The starting design was a 121-residue nanobody directed at Cro protein.

Target sequence: MSYGLEWQPQGVRNTLATNNIETVAELARFLGVGSSTVYDAFDRNWAGRATPTLIDAMCQKFGIPMSQIVVEPMTKARPKQIRARRAVTVV

Starting design: QVQLQESGGGVVGPGGSLRLACAFSGRTSGILIVAWFRQTPGEERDFVAAISWRSGSTSYGDFVEGRFTITRDNAKNTVNLQMNFLKPEDTADYYCAAYVSLGYGDYDVYWGQGTQVTVSS

Predicted complex (target, then binder):
């Protein structure tokens, strides 16, 4: 498992409301991504781990700072779990 | 796959500055987000800063308090962390991470090896 950024749920919901986006289909169409890409975030009401694909697309398409839609990670790694001496994929 | 190499760490006095760099090599297509984290022995890793690859939009950990700036240098294929007004509390190993698209909304995370920052009293 890897660390990830977390959504700032109120910031996301405010952004969607400002842009008159209420559904998975509307968000997917606006961002130019497939509905499956946004479904889980909508289903969880923007709680939890933020999806890097959506972060990148939302910042680009809404023209907003990343800080409006994500917060610092709630989960931290212990020191012995730093395994990368080089770029290493944790799948 | 993408490979990450941090540099720029060192020892400075309180109030000093350092500039960290994260250099990317290998396959850099698909990078979505680049972030910096820091870690002290026996503690959990703290989020420092992130930048969206395409837009350049940024986010910072609360403890940064305007002192650090993350930027992307397209010419050098690097992401930099300018750290100003350093405090002893900033002493840590600093790691860069790249969040890379696998398609269909999936991603992987690639980590550098870390670079030590020490702010001596």
């Amino acid at each position: 498992m890897s660390y990830g950024l977390e959504w700032q749920p109120q910031g996301v919901r405010n952004t969607l409301a400002t842009n008159n986006i209420e559904t998975v289909a509307e968000l997917a169409r606006f961002l130019g991504v497939g509905s499956s890409t946004v479904y889980d975030a909508f289903d969880r009401n923007w709680a939890g781990r933020a999806t890097p694909t959506l972060i990148d697309a939302m910042c680009q398409k809404f023209g907003i700072p990343m800080s409006q839609i994500v917060v610092e990670p709630m989960t931290k790694a212990r020191p012995k779990q730093i395994r990368a001496r080089r770029a290493v994929t944790v799948v | 796959q993408v490979q990450l190499q941090e540099s720029g760490g060192g020892v400075v006095g309180p109030g000093g500055s350092l500039r960290l760099a994260c250099a990317f090599s290998g396959r850099t297509s698909g990078i979505l987000i680049v972030a910096w984290f820091r870690q002290t022995p026996g503690e959990e890793r703290d989020f420092v800063a992130a930048i969206s690859w395409r837009s350049g939009s940024t986010s910072y950990g609360d403890f940064v308090e305007g002192r650090f700036t993350i930027t992307r240098d397209n010419a050098k294929n690097t992401v930099n962390l300018q750290m100003n007004f350093l405090k002893p509390e900033d002493t840590a190993d600093y790691y860069c991470a790249a969040y890379v698209s696998l398609g269909y909304g999936d991603y992987d995370v690639y980590w550098g090896q870390g670079t030590q920052v020490t702010v001596s009293s």

All structures and binding outcomes described here were predicted, and none was measured. Numbering is sequential along each chain, with no antibody scheme applied.

Binder L32, I33, Y99 and Y107 gathered around target P52, while binder I33, A50 and S59 lay against target M66. In CDR2, S52 and R54 made polar contacts with target D56. The framework also took part, with F37, R45 and F47 covering target loop residues Y3, L5, E72 and P73.

## Trial 1: S52T

Binder S52 had hydrogen-bonded to target D56. The S52T variant was compared with the starting design, and its predicted binding was judged better. It became the running best.

T52 kept the hydrogen bond and also packed against target D56. The pose shifted, bringing binder Y107 against target M1. Threonine probably helped by adding a methyl group while keeping the hydroxyl.

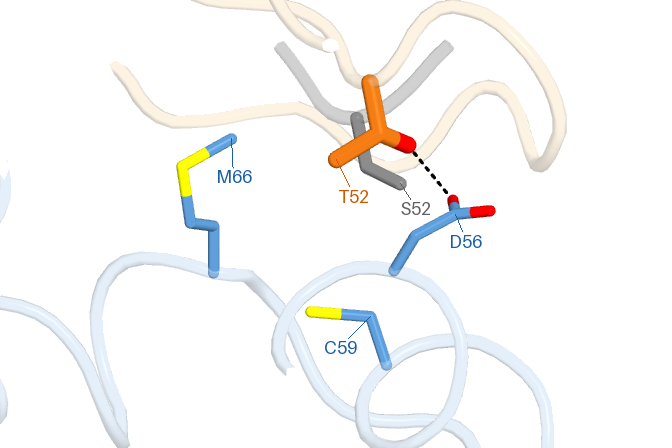
S52T near target D56, C59 and M66, with the old side chain gray, the new one orange and target residues blue. These views use one predicted model apiece and draw its polar contacts as dashes; the description keeps to bonds found in a majority of the models.

## Trial 2: Y99D/G105L

In CDR3, Y99 had hydrogen-bonded to the backbone of target Y3 and rested on target L5, while G105 grazed target R49, T51 and P52. Predicted binding strength for Y99D/G105L seemed far lower than for the running best.

The variant could not be placed reliably. Aspartate may have suited the nonpolar contact poorly, or leucine may have crowded the loop, but the effects were not separated.

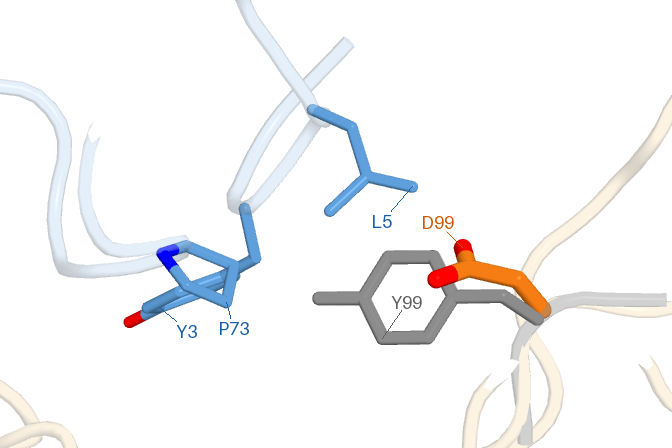
Y99D laid onto the earlier pose, with target Y3, L5 and P73.

## Trial 3: L32M/I33R

Both CDR1 residues had touched target P52, and binder I33 also reached target I55 and M66. Given L32M/I33R, binding was expected to be greatly diminished.

No dependable pose emerged. Burying a charged arginine in this hydrophobic patch was a plausible cause, although the methionine could have contributed.

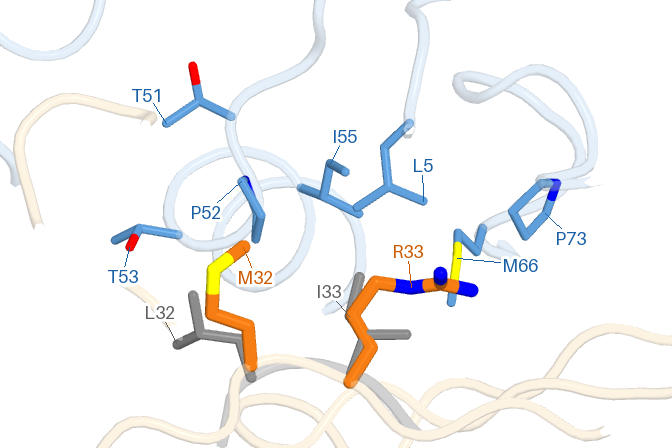
L32M/I33R laid onto the earlier pose, with target residues including P52, I55 and M66.

## Trial 4: S57T/Y107E

Binder S57 had touched target C59 and hydrogen-bonded to the backbone of target I64. Binder Y107 had lain against target M1, L5, R49 and P52, hydrogen-bonding to the L5 backbone and, through its own backbone, to R49. Once S57T/Y107E was introduced, the nanobody became a weaker binder in the prediction.

T57 met target P65 and bonded to the backbone of target M66, while E107 retained only target P52. Losing the tyrosine's network probably mattered, though neither mutation was tested alone.

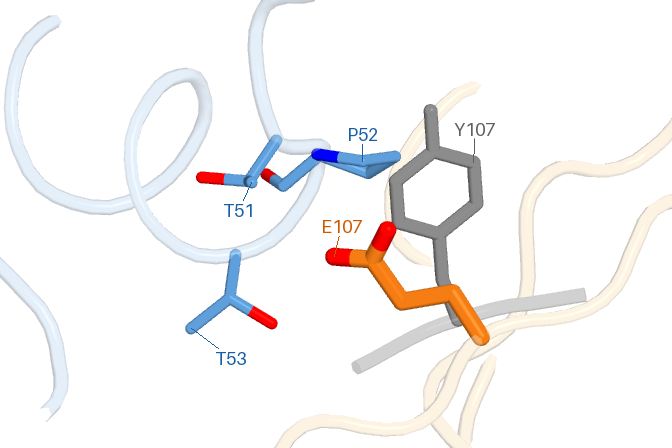
Y107E with target T51, P52 and T53, the old binder laid onto the new pose.

## Trial 5: Y99W/G105I

These mutations replaced the binder tyrosine that engaged target Y3 and L5 and the glycine that skimmed target R49, T51 and P52. Compared with the running best, Y99W/G105I was expected to bind more weakly.

Its placement was uncertain. Both side chains grew and tryptophan lacks the tyrosine hydroxyl, so either crowding or a lost hydrogen bond could have been responsible.

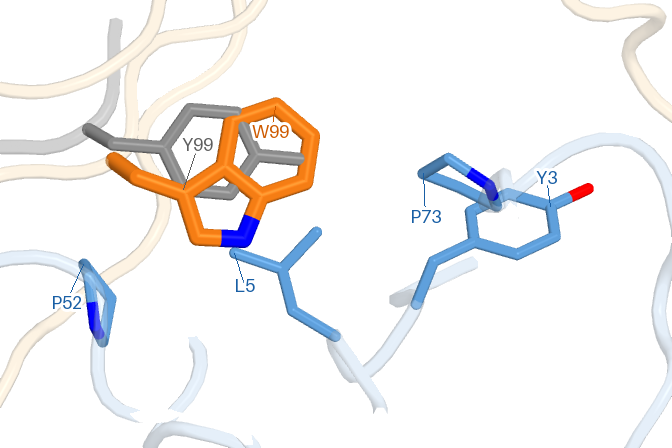
Y99W with target Y3, L5, P52 and P73.

## Trial 6: Y107M

Binder Y107 had bridged the target's N-terminal segment and target R49 and P52. Y107M was assessed against the running best, and its predicted binding was judged far worse.

No trustworthy pose was obtained. A flexible hydrophobic chain apparently could not stand in for a flat ring bearing a hydroxyl.

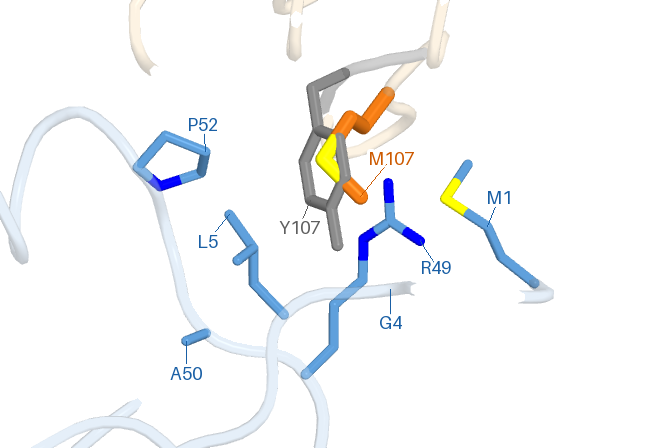
Y107M laid onto the earlier pose, with target residues including M1, L5, R49 and P52.

## Trial 7: Y99F

This mutation removed only the hydroxyl of binder Y99, which had bonded to the backbone of target Y3. Computed binding strength for Y99F appeared far lower than for the running best.

The complex could not be modelled with confidence. Because the ring remained, the result pointed to that hydrogen bond as an important anchor.

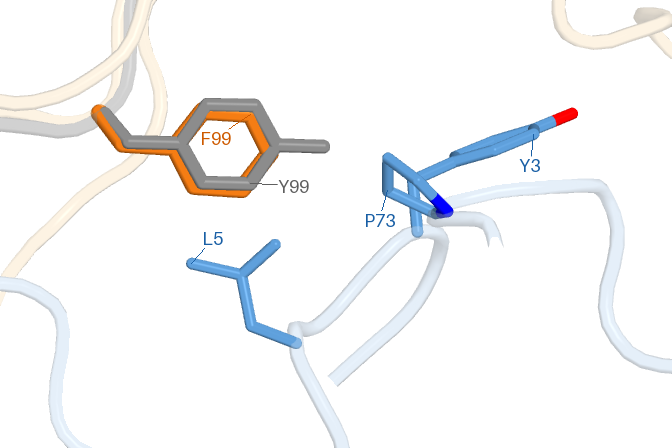
Y99F laid onto the earlier pose, with target Y3, L5 and P73.

## Trial 8: Y107F

The hydroxyl of binder Y107 had bonded to the backbone of target L5. Given Y107F, the model anticipated diminished binding.

The pose shifted, and F107 touched only target P52. Binder R54 gained a hydrogen bond to target Q60, binder S55 lost one to target D56, and binder Y99 traded target L5 for P52. The hydroxyl seemed to have held the ring in place and, with it, the wider interface.

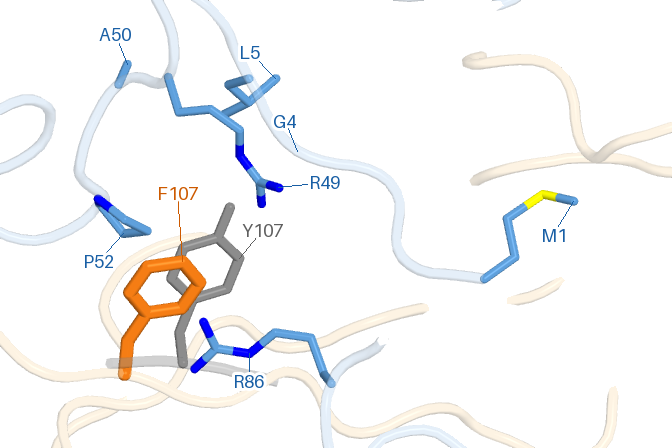
Y107F with target residues including M1, L5, R49 and P52.

## Trial 9: I51L/Y107N

Binder I51, in CDR2, had only brushed target M66, whereas binder Y107 engaged target M1, L5, R49 and P52. With I51L/Y107N introduced, the nanobody was predicted to become a weaker binder.

The pose was unresolved. Asparagine was probably too short to reproduce the tyrosine's contacts, and the leucine's share remained unknown.

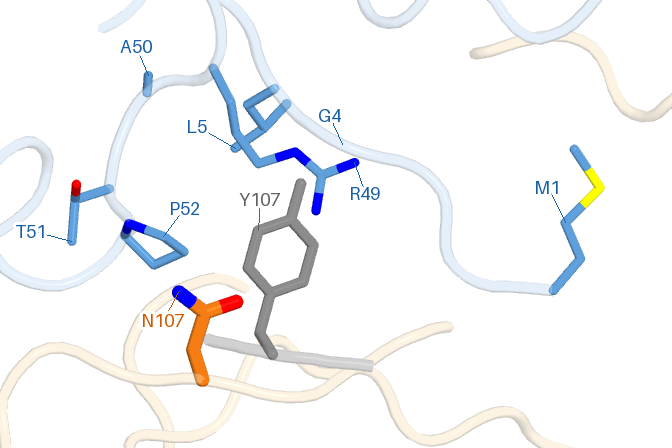
Y107N with target residues including M1, L5, R49 and P52.

## Trial 10: T58P/S59T

In CDR2, T58 had lightly touched target P65 and M66, and S59 had rested on the latter. T58P/S59T was expected to bind about as tightly as the running best and was not carried forward.

P58 stayed marginal, T59 added target S67, and binder S57 gained a hydrogen bond to the backbone of target M66. The extra contacts brought no evident benefit.

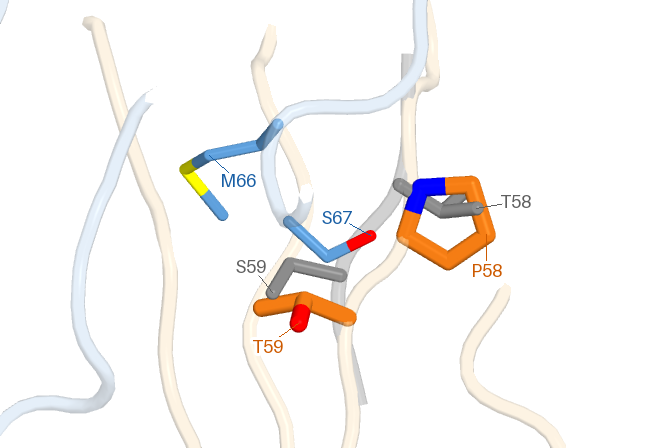
T58P/S59T with target M66 and S67.

## Trial 11: Y99R

Binder Y99 had held target Y3 and L5. Set against the running best, Y99R was judged far worse in predicted binding.

No credible placement was found. Arginine can donate hydrogen bonds, but its charge and flexibility presumably suited this site less well than a hydroxyl on a rigid ring.

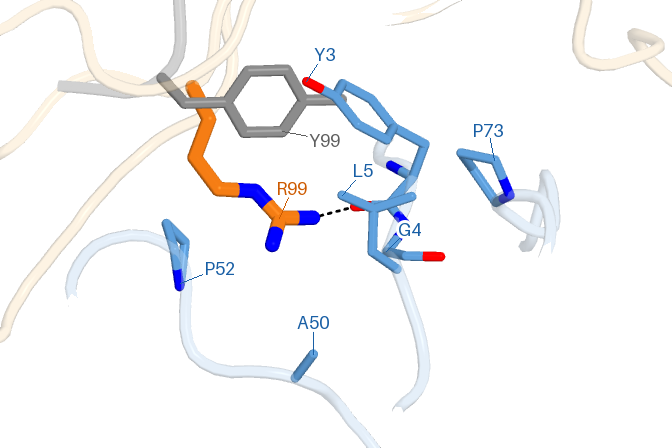
Y99R with target residues including Y3, L5, P52 and P73.

## Trial 12: D108E

Binder D108, in CDR3, had made glancing contact with target M1. Modelled binding strength for D108E seemed higher than for the running best, and the mutation was kept alongside S52T.

E108 had no persistent contact with the target, so the contacts did not explain the gain.

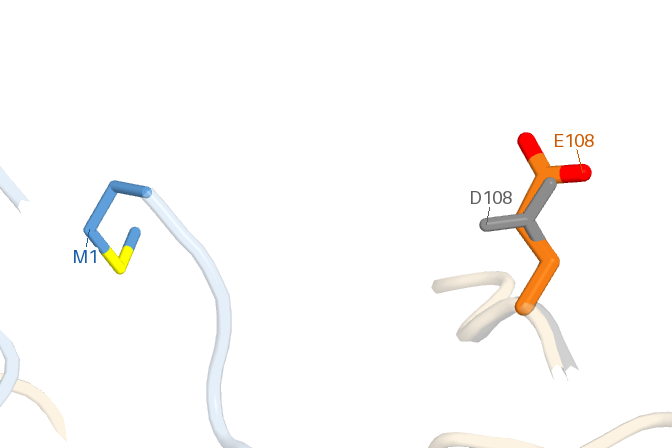
D108E with target M1.

## Trial 13: T52E

Binder T52 had sat against target D56. Given T52E, binding was expected to be sharply diminished.

No reliable pose resulted. The longer, negatively charged glutamate was probably repelled by the aspartate, to which serine and threonine could each offer a hydroxyl.

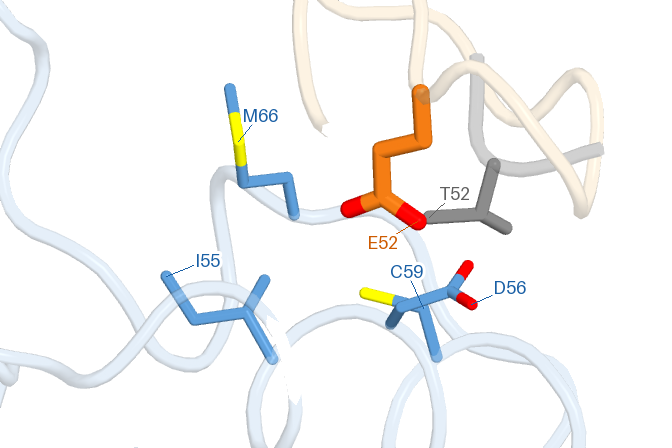
T52E with target I55, D56, C59 and M66.

## Trial 14: R54A/V109I

Binder R54 had leaned on target D56, while V109 in CDR3 had no lasting target contact. Once R54A/V109I was introduced, the nanobody became a tighter binder in the model, and both mutations were carried forward.

I109 reached target M1 and Y3. The A54 backbone hydrogen-bonded to target D56, and binder T52 regained its bond there. Binder L32 lost target T53, and binder I33 lost target M66. The gain could have come from isoleucine's added nonpolar bulk, a closer fit of CDR2, or both.

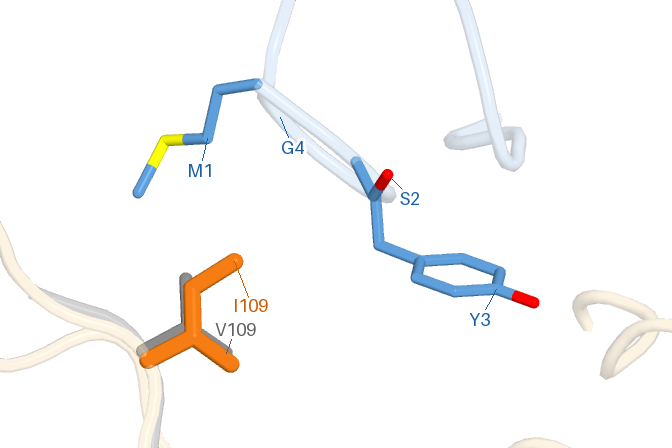
V109I with target M1, S2, Y3 and G4.

## Trial 15: L102R/Y104G

Neither L102 nor Y104 in CDR3 had touched the target consistently. L102R/Y104G was expected to bind more tightly than the running best, which it replaced.

The new residues made no stable contact either. An effect on loop shape was possible, but the contacts offered no explanation.

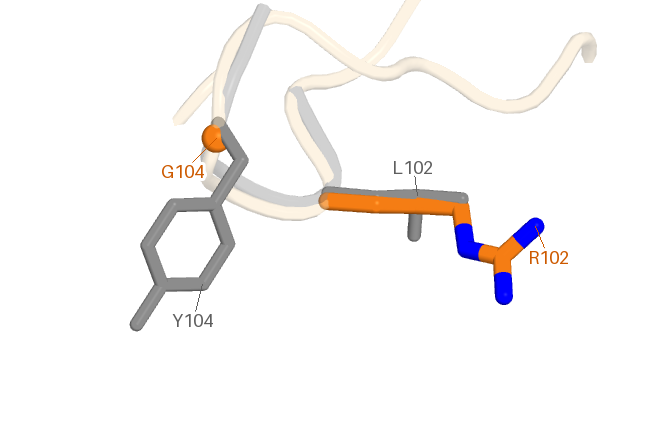
L102R/Y104G, with no target residue close enough to be drawn.

## Trial 16: S55G/T58Y

Binder S55 had bonded to target D56 through both backbone and side chain and touched target Q60, while binder T58 grazed target P65 and M66. S55G/T58Y was compared with the running best, and its predicted binding was judged better. Both mutations were kept.

The G55 backbone hydrogen-bonded to target D56 and Q60, and Y58 formed a backbone-to-backbone hydrogen bond with target M66. Binder A50 and T52 also gained contact with that methionine. CDR2 appeared to have settled closer to the target, although neither mutation could be credited alone.

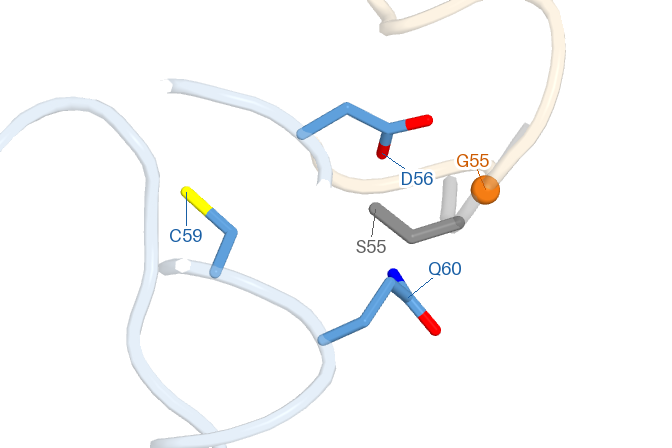
S55G with target D56, C59 and Q60.

## The final design and the target's preferences

The overall best design carried S52T/R54A/S55G/T58Y/L102R/Y104G/D108E/V109I. It was predicted to bind far better than the starting design, and its interface was modelled with confidence.

Final design: QVQLQESGGGVVGPGGSLRLACAFSGRTSGILIVAWFRQTPGEERDFVAAITWAGGSYSYGDFVEGRFTITRDNAKNTVNLQMNFLKPEDTADYYCAAYVSRGGGDYEIYWGQGTQVTVSS

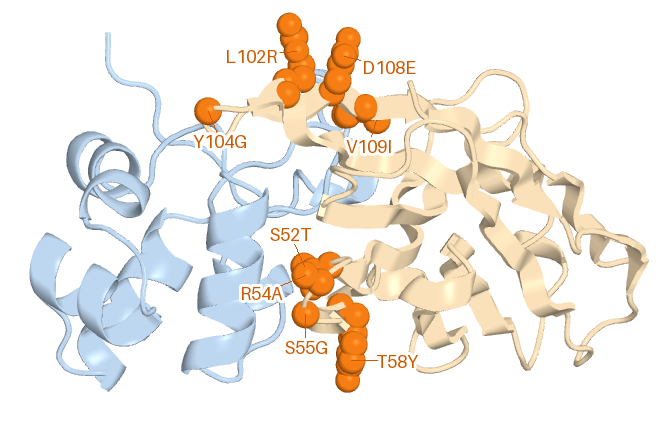
The final complex, with the target pale blue, the binder pale orange and side chains that differ from the start as orange spheres.

The predictions favored tyrosine at binder positions 99 and 107, where each ring packed against the target and each hydroxyl bonded to its N-terminal backbone. Every variant that replaced either fared worse, even with phenylalanine. Nearby, binder F37, R45, I109 and W111 surrounded target Y3, and binder D106 formed a salt bridge with target R49. Nonpolar L32 and I33 in CDR1 covered target P52.

In CDR2, the predictions favored small, uncharged residues facing target D56 and Q60: threonine at 52 and, on the evidence of paired mutations, alanine at 54 and glycine at 55. Target M66 was held by binder A50, T52 and S59 and the backbone of Y58. Changes among CDR3 positions 102, 104 and 108 were also favored, despite making no steady contact. The predictions argued against replacing either anchoring tyrosine, placing an acidic side chain at binder position 52 and, less certainly, introducing charge at binder position 33.